Minibinder mutations against a Campylobacter MmcQ/YjbR-family protein

A helical leucine on the target, touched by all three helices of the starting minibinder, is the landmark of this site. The target is a putative DNA-binding protein of the MmcQ/YjbR family from Campylobacter, and the binder has 85 residues. All structures and effects on binding described here are computed, not measured.

Target sequence: MILEDILAHILTKYKVAPENIFVKHPGVSVFRHKISKKWFALLLSVKVEKIKYDDVDFDGTITLLNLKLPPGLIVLLTDNKTFLPAYHMNKRHWISINLDSPQINKGLVYDLIKQSFDLSLKEQEI

Starting binder: MSFAEIHVLMYRAYRRGMEEGPEEGIKEFLKAYKLLKKLLKENGENVKEYMKKFIEKLEALKKNVIPSKAFQKALEELIKEIKKQ

Modelled complex:
Amino acid sequence: MILEDILAHILTKYKVAPENIFVKHPGVSVFRHKISKKWFALLLSVKVEKIKYDDVDFDGTITLLNLKLPPGLIVLLTDNKTFLPAYHMNKRHWISINLDSPQINKGLVYDLIKQSFDLSLKEQEI
Amino acid sequence: MSFAEIHVLMYRAYRRGMEEGPEEGIKEFLKAYKLLKKLLKENGENVKEYMKKFIEKLEALKKNVIPSKAFQKALEELIKEIKKQ
Repeated sequence: MILEDILAHILTKYKVAPENIFVKHPGVSVFRHKISKKWFALLLSVKVEKIKYDDVDFDGTITLLNLKLPPGLIVLLTDNKTFLPAYHMNKRHWISINLDSPQINKGLVYDLIKQSFDLSLKEQEI
Repeated sequence: MSFAEIHVLMYRAYRRGMEEGPEEGIKEFLKAYKLLKKLLKENGENVKEYMKKFIEKLEALKKNVIPSKAFQKALEELIKEIKKQ
């Protein structure tokens, strides 16, 4: 499963461990910059019935990685299968990545995490 | 080659267009276009329908690449060329 590789990648490259800061939602993990506390990634599971998802025969749960990206890149990547409109986040600036997608490219996901990390850092300097 | 590679090419096209210049971005979009057509034909998919969606993504990117007017113009020219086919 790609999830373990992503967790190890974020910890190794950015020295950030997941935080479960929502008492009512213990399965939701947040990745924050250490000093600014700005969120650059969220990890959560969602039942497909709660979202629009283009696999009509699947009624289970998928694991989403939410990342902050430039609007142009969000529009370019969104396909309603692997790259979904952001769940619970501002859809103009966030995207949801379906980590259970058979068409996911791990190297691309790592690059997108870097984009989100860098973008979130620049938004609130100091 | 797979549909996952289309995402990689689209991302690379965006990054190169923003960082290296519009011509480098257009080269990558052309690679993505050619690969998508090949995959659709190999899978017996409706090429015309998917190419329409590909063009829609380029139009949407054109609106969101600000302030790079050179990139917007390059995307407009690419869209016109694809529509001729």

That leucine is target L76, in a largely nonpolar helical stretch from P71 to L77. The site also takes in the helical residues L108, D111, L112 and Q115, and loop residues such as D79, F83, Q103 and N105. Throughout, residues numbered 70 or higher are the target's, and lower numbers are the binder's. Each mutant is made from and compared with the template, the best design so far, which at first is the starting binder.

F29W enlarges a phenylalanine on binder helix 2 that rests against target L76. With F29W in place, the target is predicted to be engaged far worse than by the template. The tryptophan finds no lasting contact, the binder shifts, and V8 and R15 lose their packing on target L108 and Q115. The larger ring probably does not fit the space beside L76.

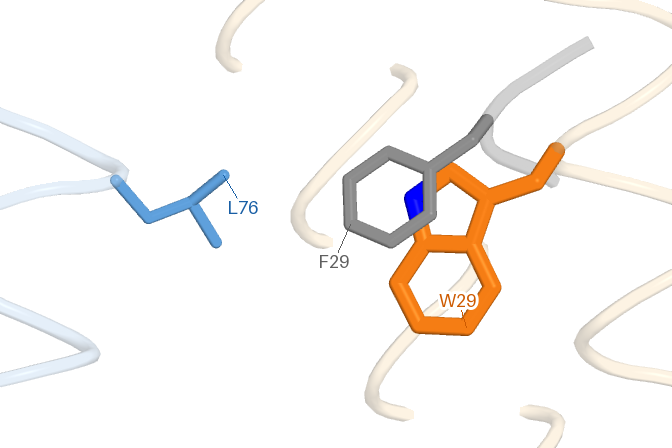
F29W beside target L76, with the old side chain in gray, the new one in orange and target residues in blue. Only one of the repeated predictions is pictured each time, with dashes for its possible hydrogen bonds; the text goes by what most predictions agree on, which may be fewer bonds.

Y11R replaces the helix 1 tyrosine that lies against target L73, L108, D111 and L112. Following Y11R, the modelled complex shows severely impaired binding. No reliable pose emerges, so there are no new contacts to read. Arginine could in principle pair with D111, but its charged tip is likely a poor substitute for an aromatic ring among three leucines.

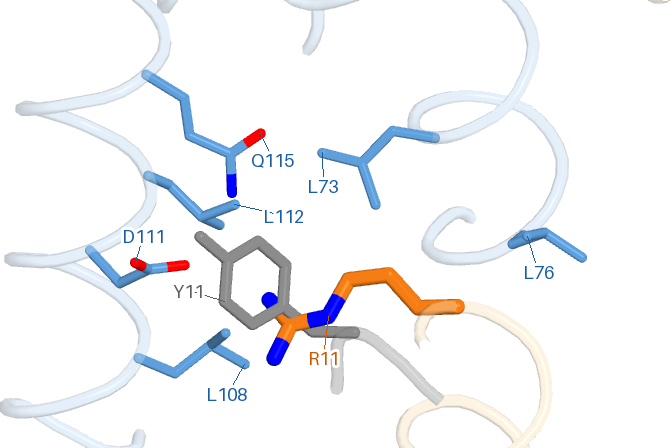
Y11R with target L73, L76, L108, D111, L112 and Q115.

A60L lengthens a helix 3 alanine that touches target V75. The A60L mutant shows much poorer predicted binding. Leucine still meets V75, while over on helix 1, A4 and V8 lose target Q103 and N105. The added bulk may lever the binder away from the far side of the site.

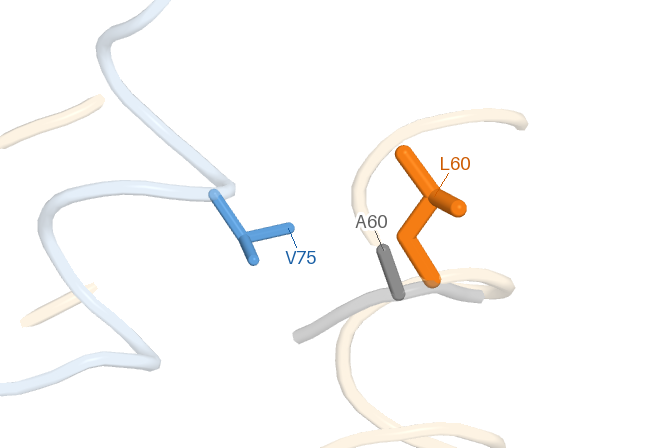
A60L beside target V75.

A4H puts a ring in place of the helix 1 alanine that sits against target Q103. What A4H does to predicted binding is weaken it sharply. The histidine makes no stable contact and the binder moves. H7 gives up its hydrogen bond to target D79 and its packing on F83, and V8 leaves N105, while H7 and Y11 pick up L76 and Y11 also meets G72. There seems to be too little room for the ring in the original arrangement.

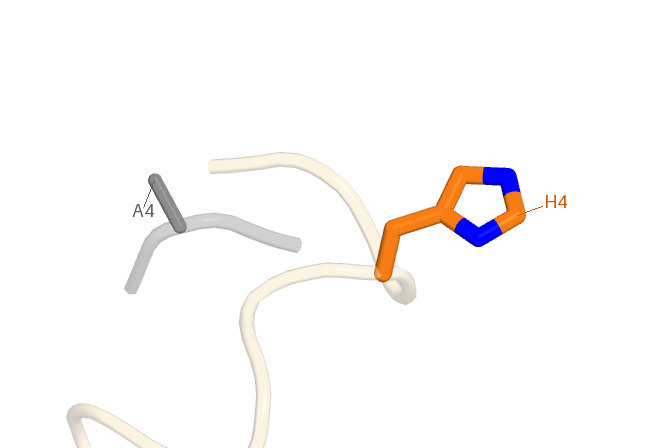
A4H, with the template laid onto the mutant's pose and no target residue near enough to draw.

V8S swaps a helix 1 valine, in contact with target N105 and L108, for a small polar residue. With V8S in place, the model has the target engaged less well than by the template. Serine hydrogen-bonds to N105 and H7 gains target L77, but the packing of position 8 is gone. A hydrogen bond that must compete with water probably does not repay the lost nonpolar contact.

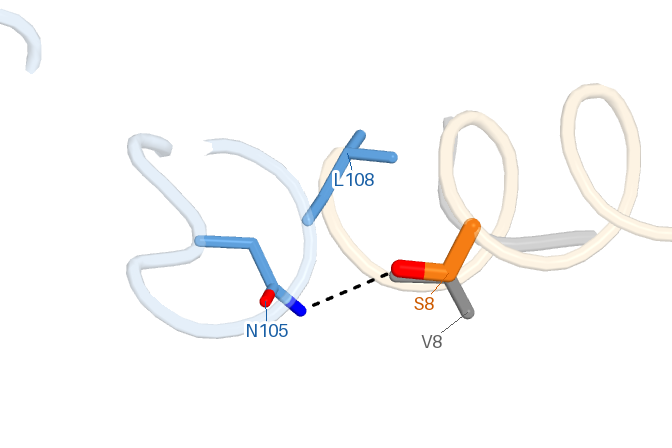
V8S with target N105 and L108.

K57R changes the helix 3 lysine that lies along target L76 and hydrogen-bonds to the backbone of V75, L76 and T78. Following K57R, the complex shows impaired binding in the prediction. Arginine touches L76 and D79 but keeps only the backbone bond to T78. Carbonyls at the end of a helix welcome a positive charge, and the compact tip of lysine apparently fits this cluster better than the flat guanidinium group.

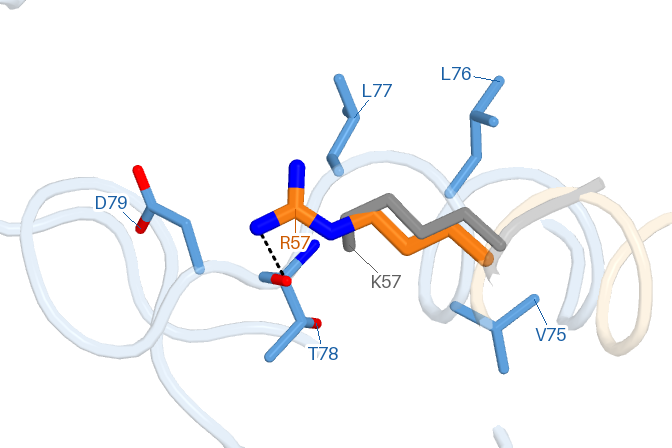
K57R with target residues V75 through D79.

K57Y trades the same lysine, with its three backbone partners, for an aromatic residue. The K57Y mutant shows far poorer computed binding. It cannot be placed on the target with any certainty. Tyrosine is rigid and uncharged, and its single hydroxyl is unlikely to serve the carbonyls as an ammonium group does.

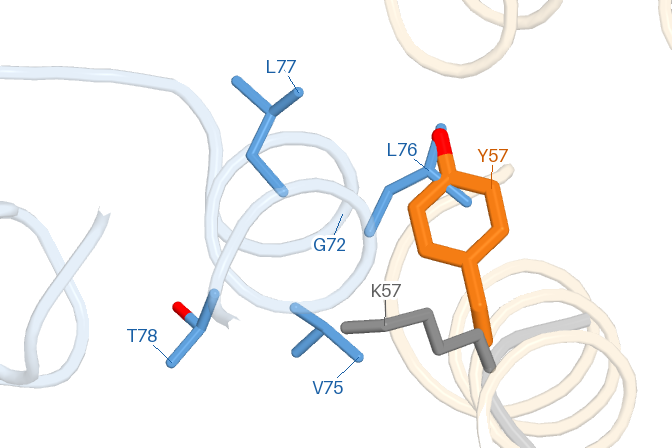
K57Y laid onto the template's pose, with target G72 and V75 through T78.

V8A trims the valine that contacts target N105 and L108. The predicted effect of V8A on binding is to weaken it. Alanine only grazes those two residues, and H7 again picks up target L77. Since serine and alanine both fall short, the likely cause is the loss of valine's nonpolar bulk more than any added polarity.

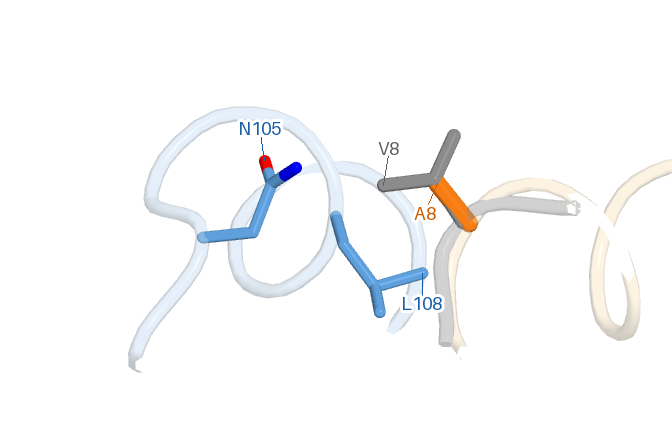
V8A with target N105 and L108.

L61V shortens a helix 3 leucine that covers target G72 and L76. With L61V in place, the target is expected to be held less well than by the template. Valine keeps L76 but misses G72. V8 and R15 also lose target L108 and Q115, and K57 drops its bond to the L76 backbone. Glycine leaves a hollow in a helix surface, and filling it seems to take the reach of leucine.

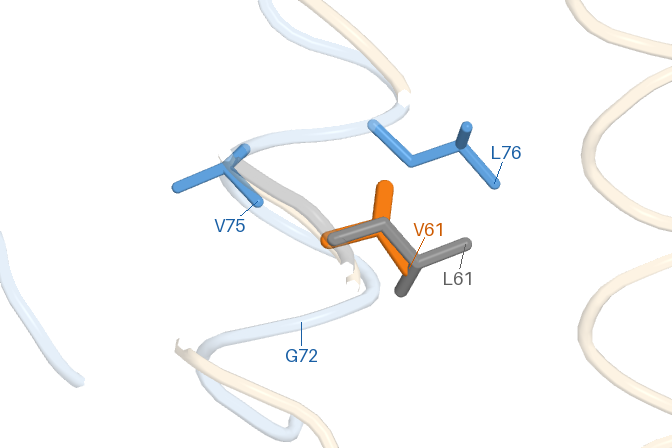
L61V with target G72, V75 and L76.

A4I places a branched, nonpolar side chain where alanine meets target Q103. Following A4I, the modelled complex shows impaired binding. Isoleucine touches both Q103 and N105, H7 packs on target L77 and bonds to its backbone, and N64 reaches V75. However, K57 loses its bond to the L76 backbone. The extra bulk may nudge the binder enough to trade a valuable interaction for several lesser ones.

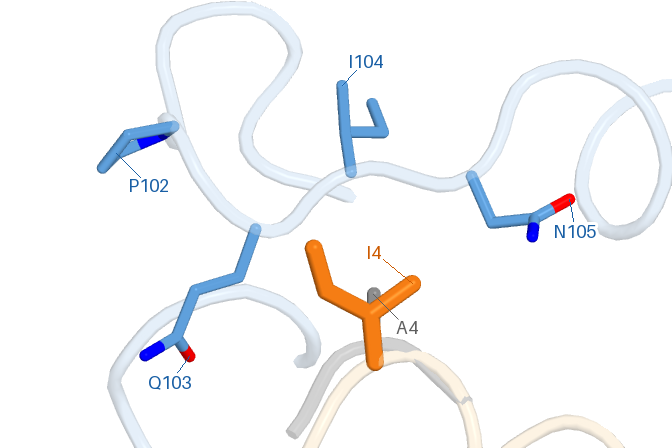
A4I with target P102, Q103, I104 and N105.

Y11A removes the ring that spans target L73, L108, D111 and L112. The Y11A mutant shows drastically poorer predicted binding. As with arginine here, the model settles on no dependable pose. Losing the pose both with a long charged residue and with a tiny neutral one suggests that the tyrosine anchors the binder among the target's leucines.

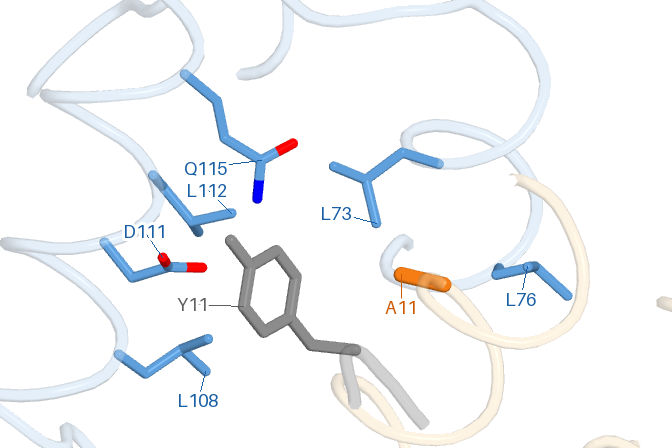
Y11A with target L73, L76, L108, D111, L112 and Q115.

F3E puts an acid in the binder's N-terminal loop, where phenylalanine only brushes target Q103. What F3E does to computed binding is weaken it. The glutamate forms a salt bridge with target K81, packs on Q103 and bonds to it through the backbone, but it also lies close to the negative charge of D79. That repulsion may outweigh the new attractions.

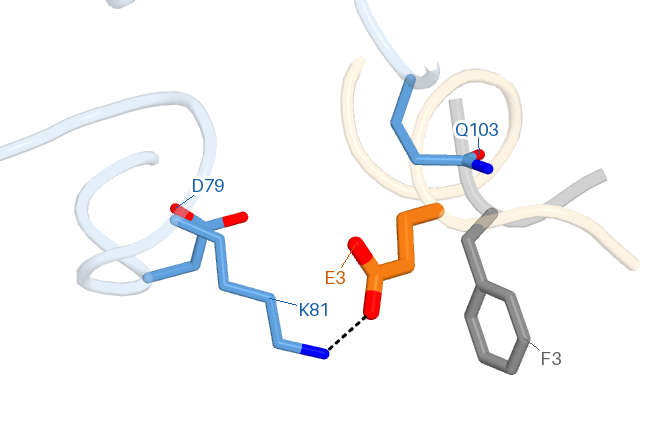
F3E with target D79, K81 and Q103.

M10I replaces a flexible helix 1 methionine that leans on target L76. With M10I in place, the target is predicted to be engaged much worse than by the template. Isoleucine still touches L76, and the only loss is the bond from K57 to the L76 backbone. Branching close to the binder's backbone may crowd this spot, but the contacts do not explain so large a drop.

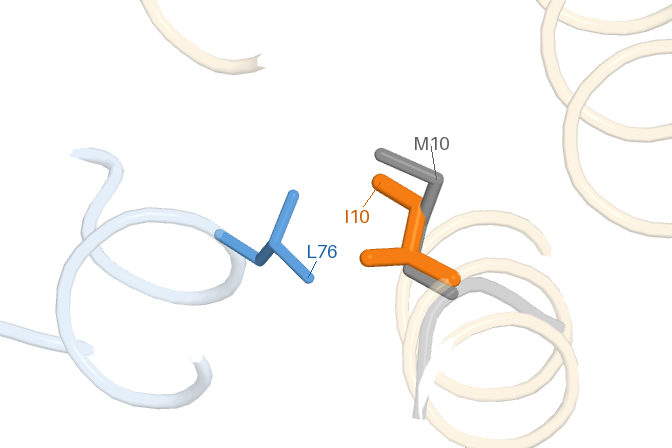
M10I beside target L76.

F29L gives the helix 2 phenylalanine on target L76 a smaller, aliphatic replacement. Following F29L, the modelled complex shows improved binding, and this mutant becomes the template. Leucine makes only slight contact with L76, but K57 gains packing on target V75 and F3 on Q103, while R15 loses Q115. Taken with the tryptophan result, this suggests that less bulk here lets the neighboring helices settle onto the target.

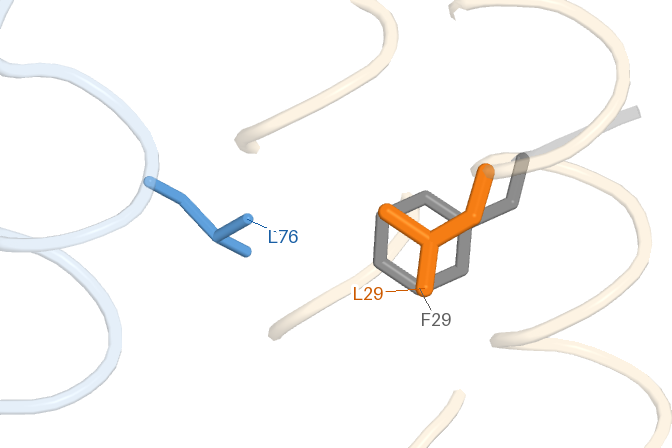
F29L beside target L76.

A4G removes the methyl group of an alanine that, in the new template, packs on target Q103 and makes a backbone hydrogen bond to it. The A4G mutant shows essentially unchanged predicted binding, and the template keeps its alanine. Glycine scarcely touches Q103, so that contact seems to be worth little. Alongside histidine and isoleucine, the result implies that position 4 mainly needs to stay small.

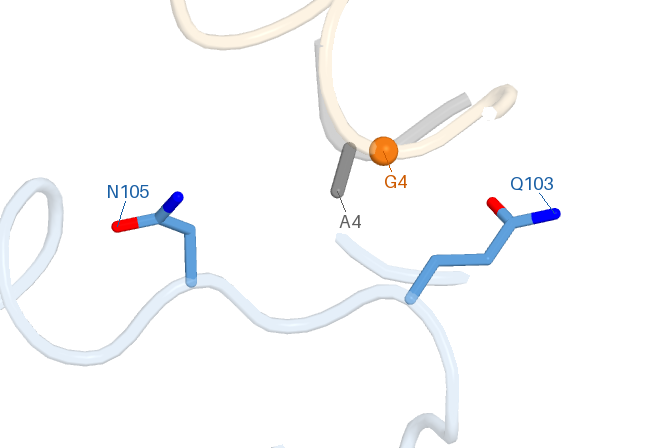
A4G with target Q103 and N105.

K57N shortens and neutralizes the lysine, which now packs on target V75 and L76 as well as bonding to the backbone of V75, L76 and T78. The expected effect of K57N on binding is to weaken it. Asparagine keeps the bonds to V75 and T78 and the packing on V75, but loses L76 altogether. K53 gains target D79, while V8 loses L108 and Y14 loses L76. A short amide appears to do only part of the lysine's job.

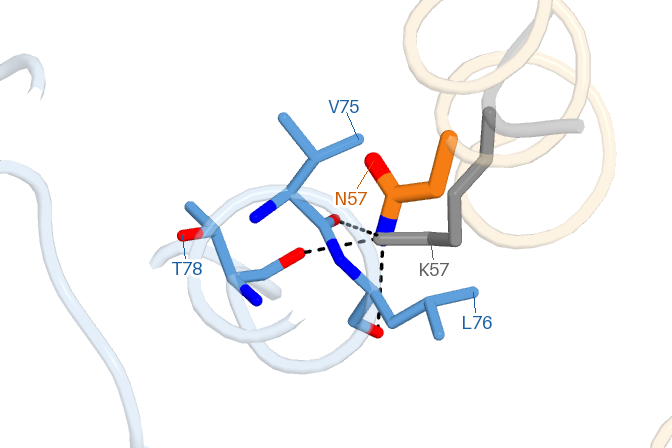
K57N with target V75, L76 and T78.

K57M keeps a long, flexible chain where lysine packs on target V75 and L76, but removes the amine that bonds to the backbone. With K57M in place, the target is predicted to be engaged far worse than by the template. No trustworthy pose is found. Arginine and asparagine keep some backbone bonds and lose less than methionine or tyrosine, so hydrogen bonding probably matters more here than shape alone.

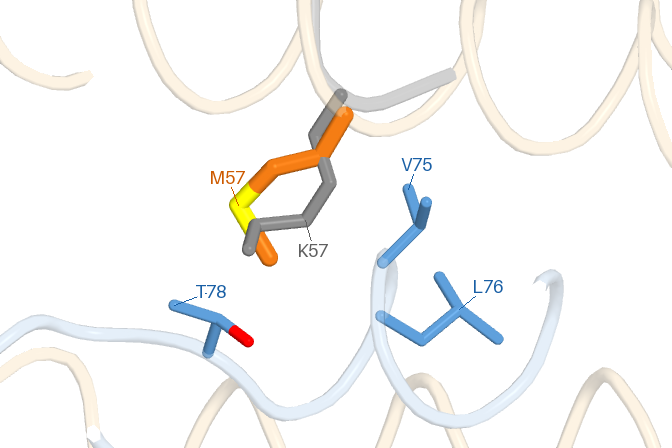
K57M laid onto the template's pose, with target V75, L76 and T78.

N43R changes a helix 2 asparagine that has no regular contact with the target. Following N43R, the modelled complex shows improved binding, and the mutation joins F29L in the template. The arginine makes no regular contact either. Binder S2, however, now hydrogen-bonds to target D79 and T82 and packs on K81, while F3 loses Q103 and V8 loses L108. The effect seems indirect, perhaps through a repositioned N-terminus, and the contacts do not show how arginine brings it about.

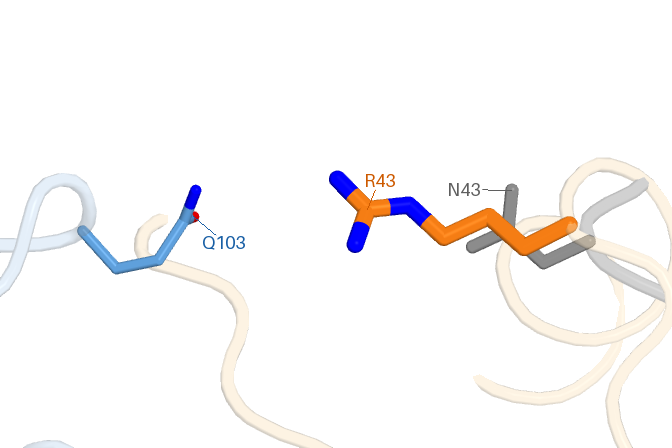
N43R, with target Q103 drawn.

The best design overall carries F29L and N43R. It is predicted to bind better than the starting binder, and its interface is modelled with confidence.

Final binder: MSFAEIHVLMYRAYRRGMEEGPEEGIKELLKAYKLLKKLLKERGENVKEYMKKFIEKLEALKKNVIPSKAFQKALEELIKEIKKQ

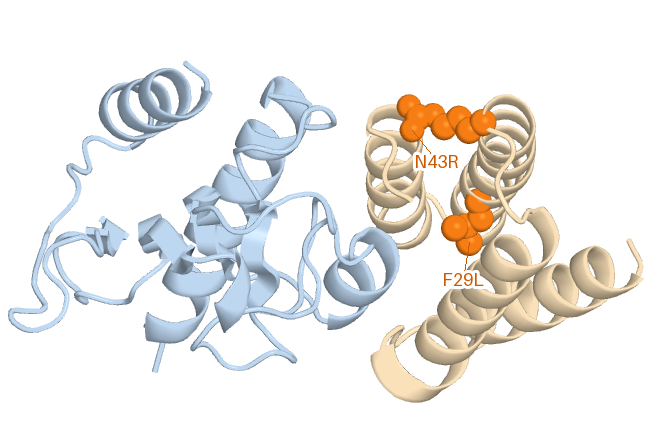
The final complex, with the target in pale blue, the binder in pale orange and the side chains at F29L and N43R as orange spheres.

The predictions favor a binder built on two anchors: a tyrosine at position 11 against target L73, L108, D111 and L112, and a lysine at 57 that bonds to the backbone of V75, L76 and T78. Around target G72 and L76 they favor nonpolar side chains of closely matched size, with methionine at 10, leucine at 61 and leucine in preference to an aromatic at 29. In the final model, binder Y14 and V65 extend this cover toward target P70 and P71, R15 rests on Q115, and S2 and H7 hydrogen-bond to D79, though none of these positions is tested by mutation. Arginine is preferred to asparagine at 43, for reasons that remain unclear.

The changes to avoid, by the same predictions, are added bulk at binder positions 4, 29 and 60, shorter side chains at 8 and 61, isoleucine at 10, an acid at 3 near target D79, and replacement of either anchor. Extra contacts are a poor guide on this target, since several mutants gain them and are still expected to bind less well.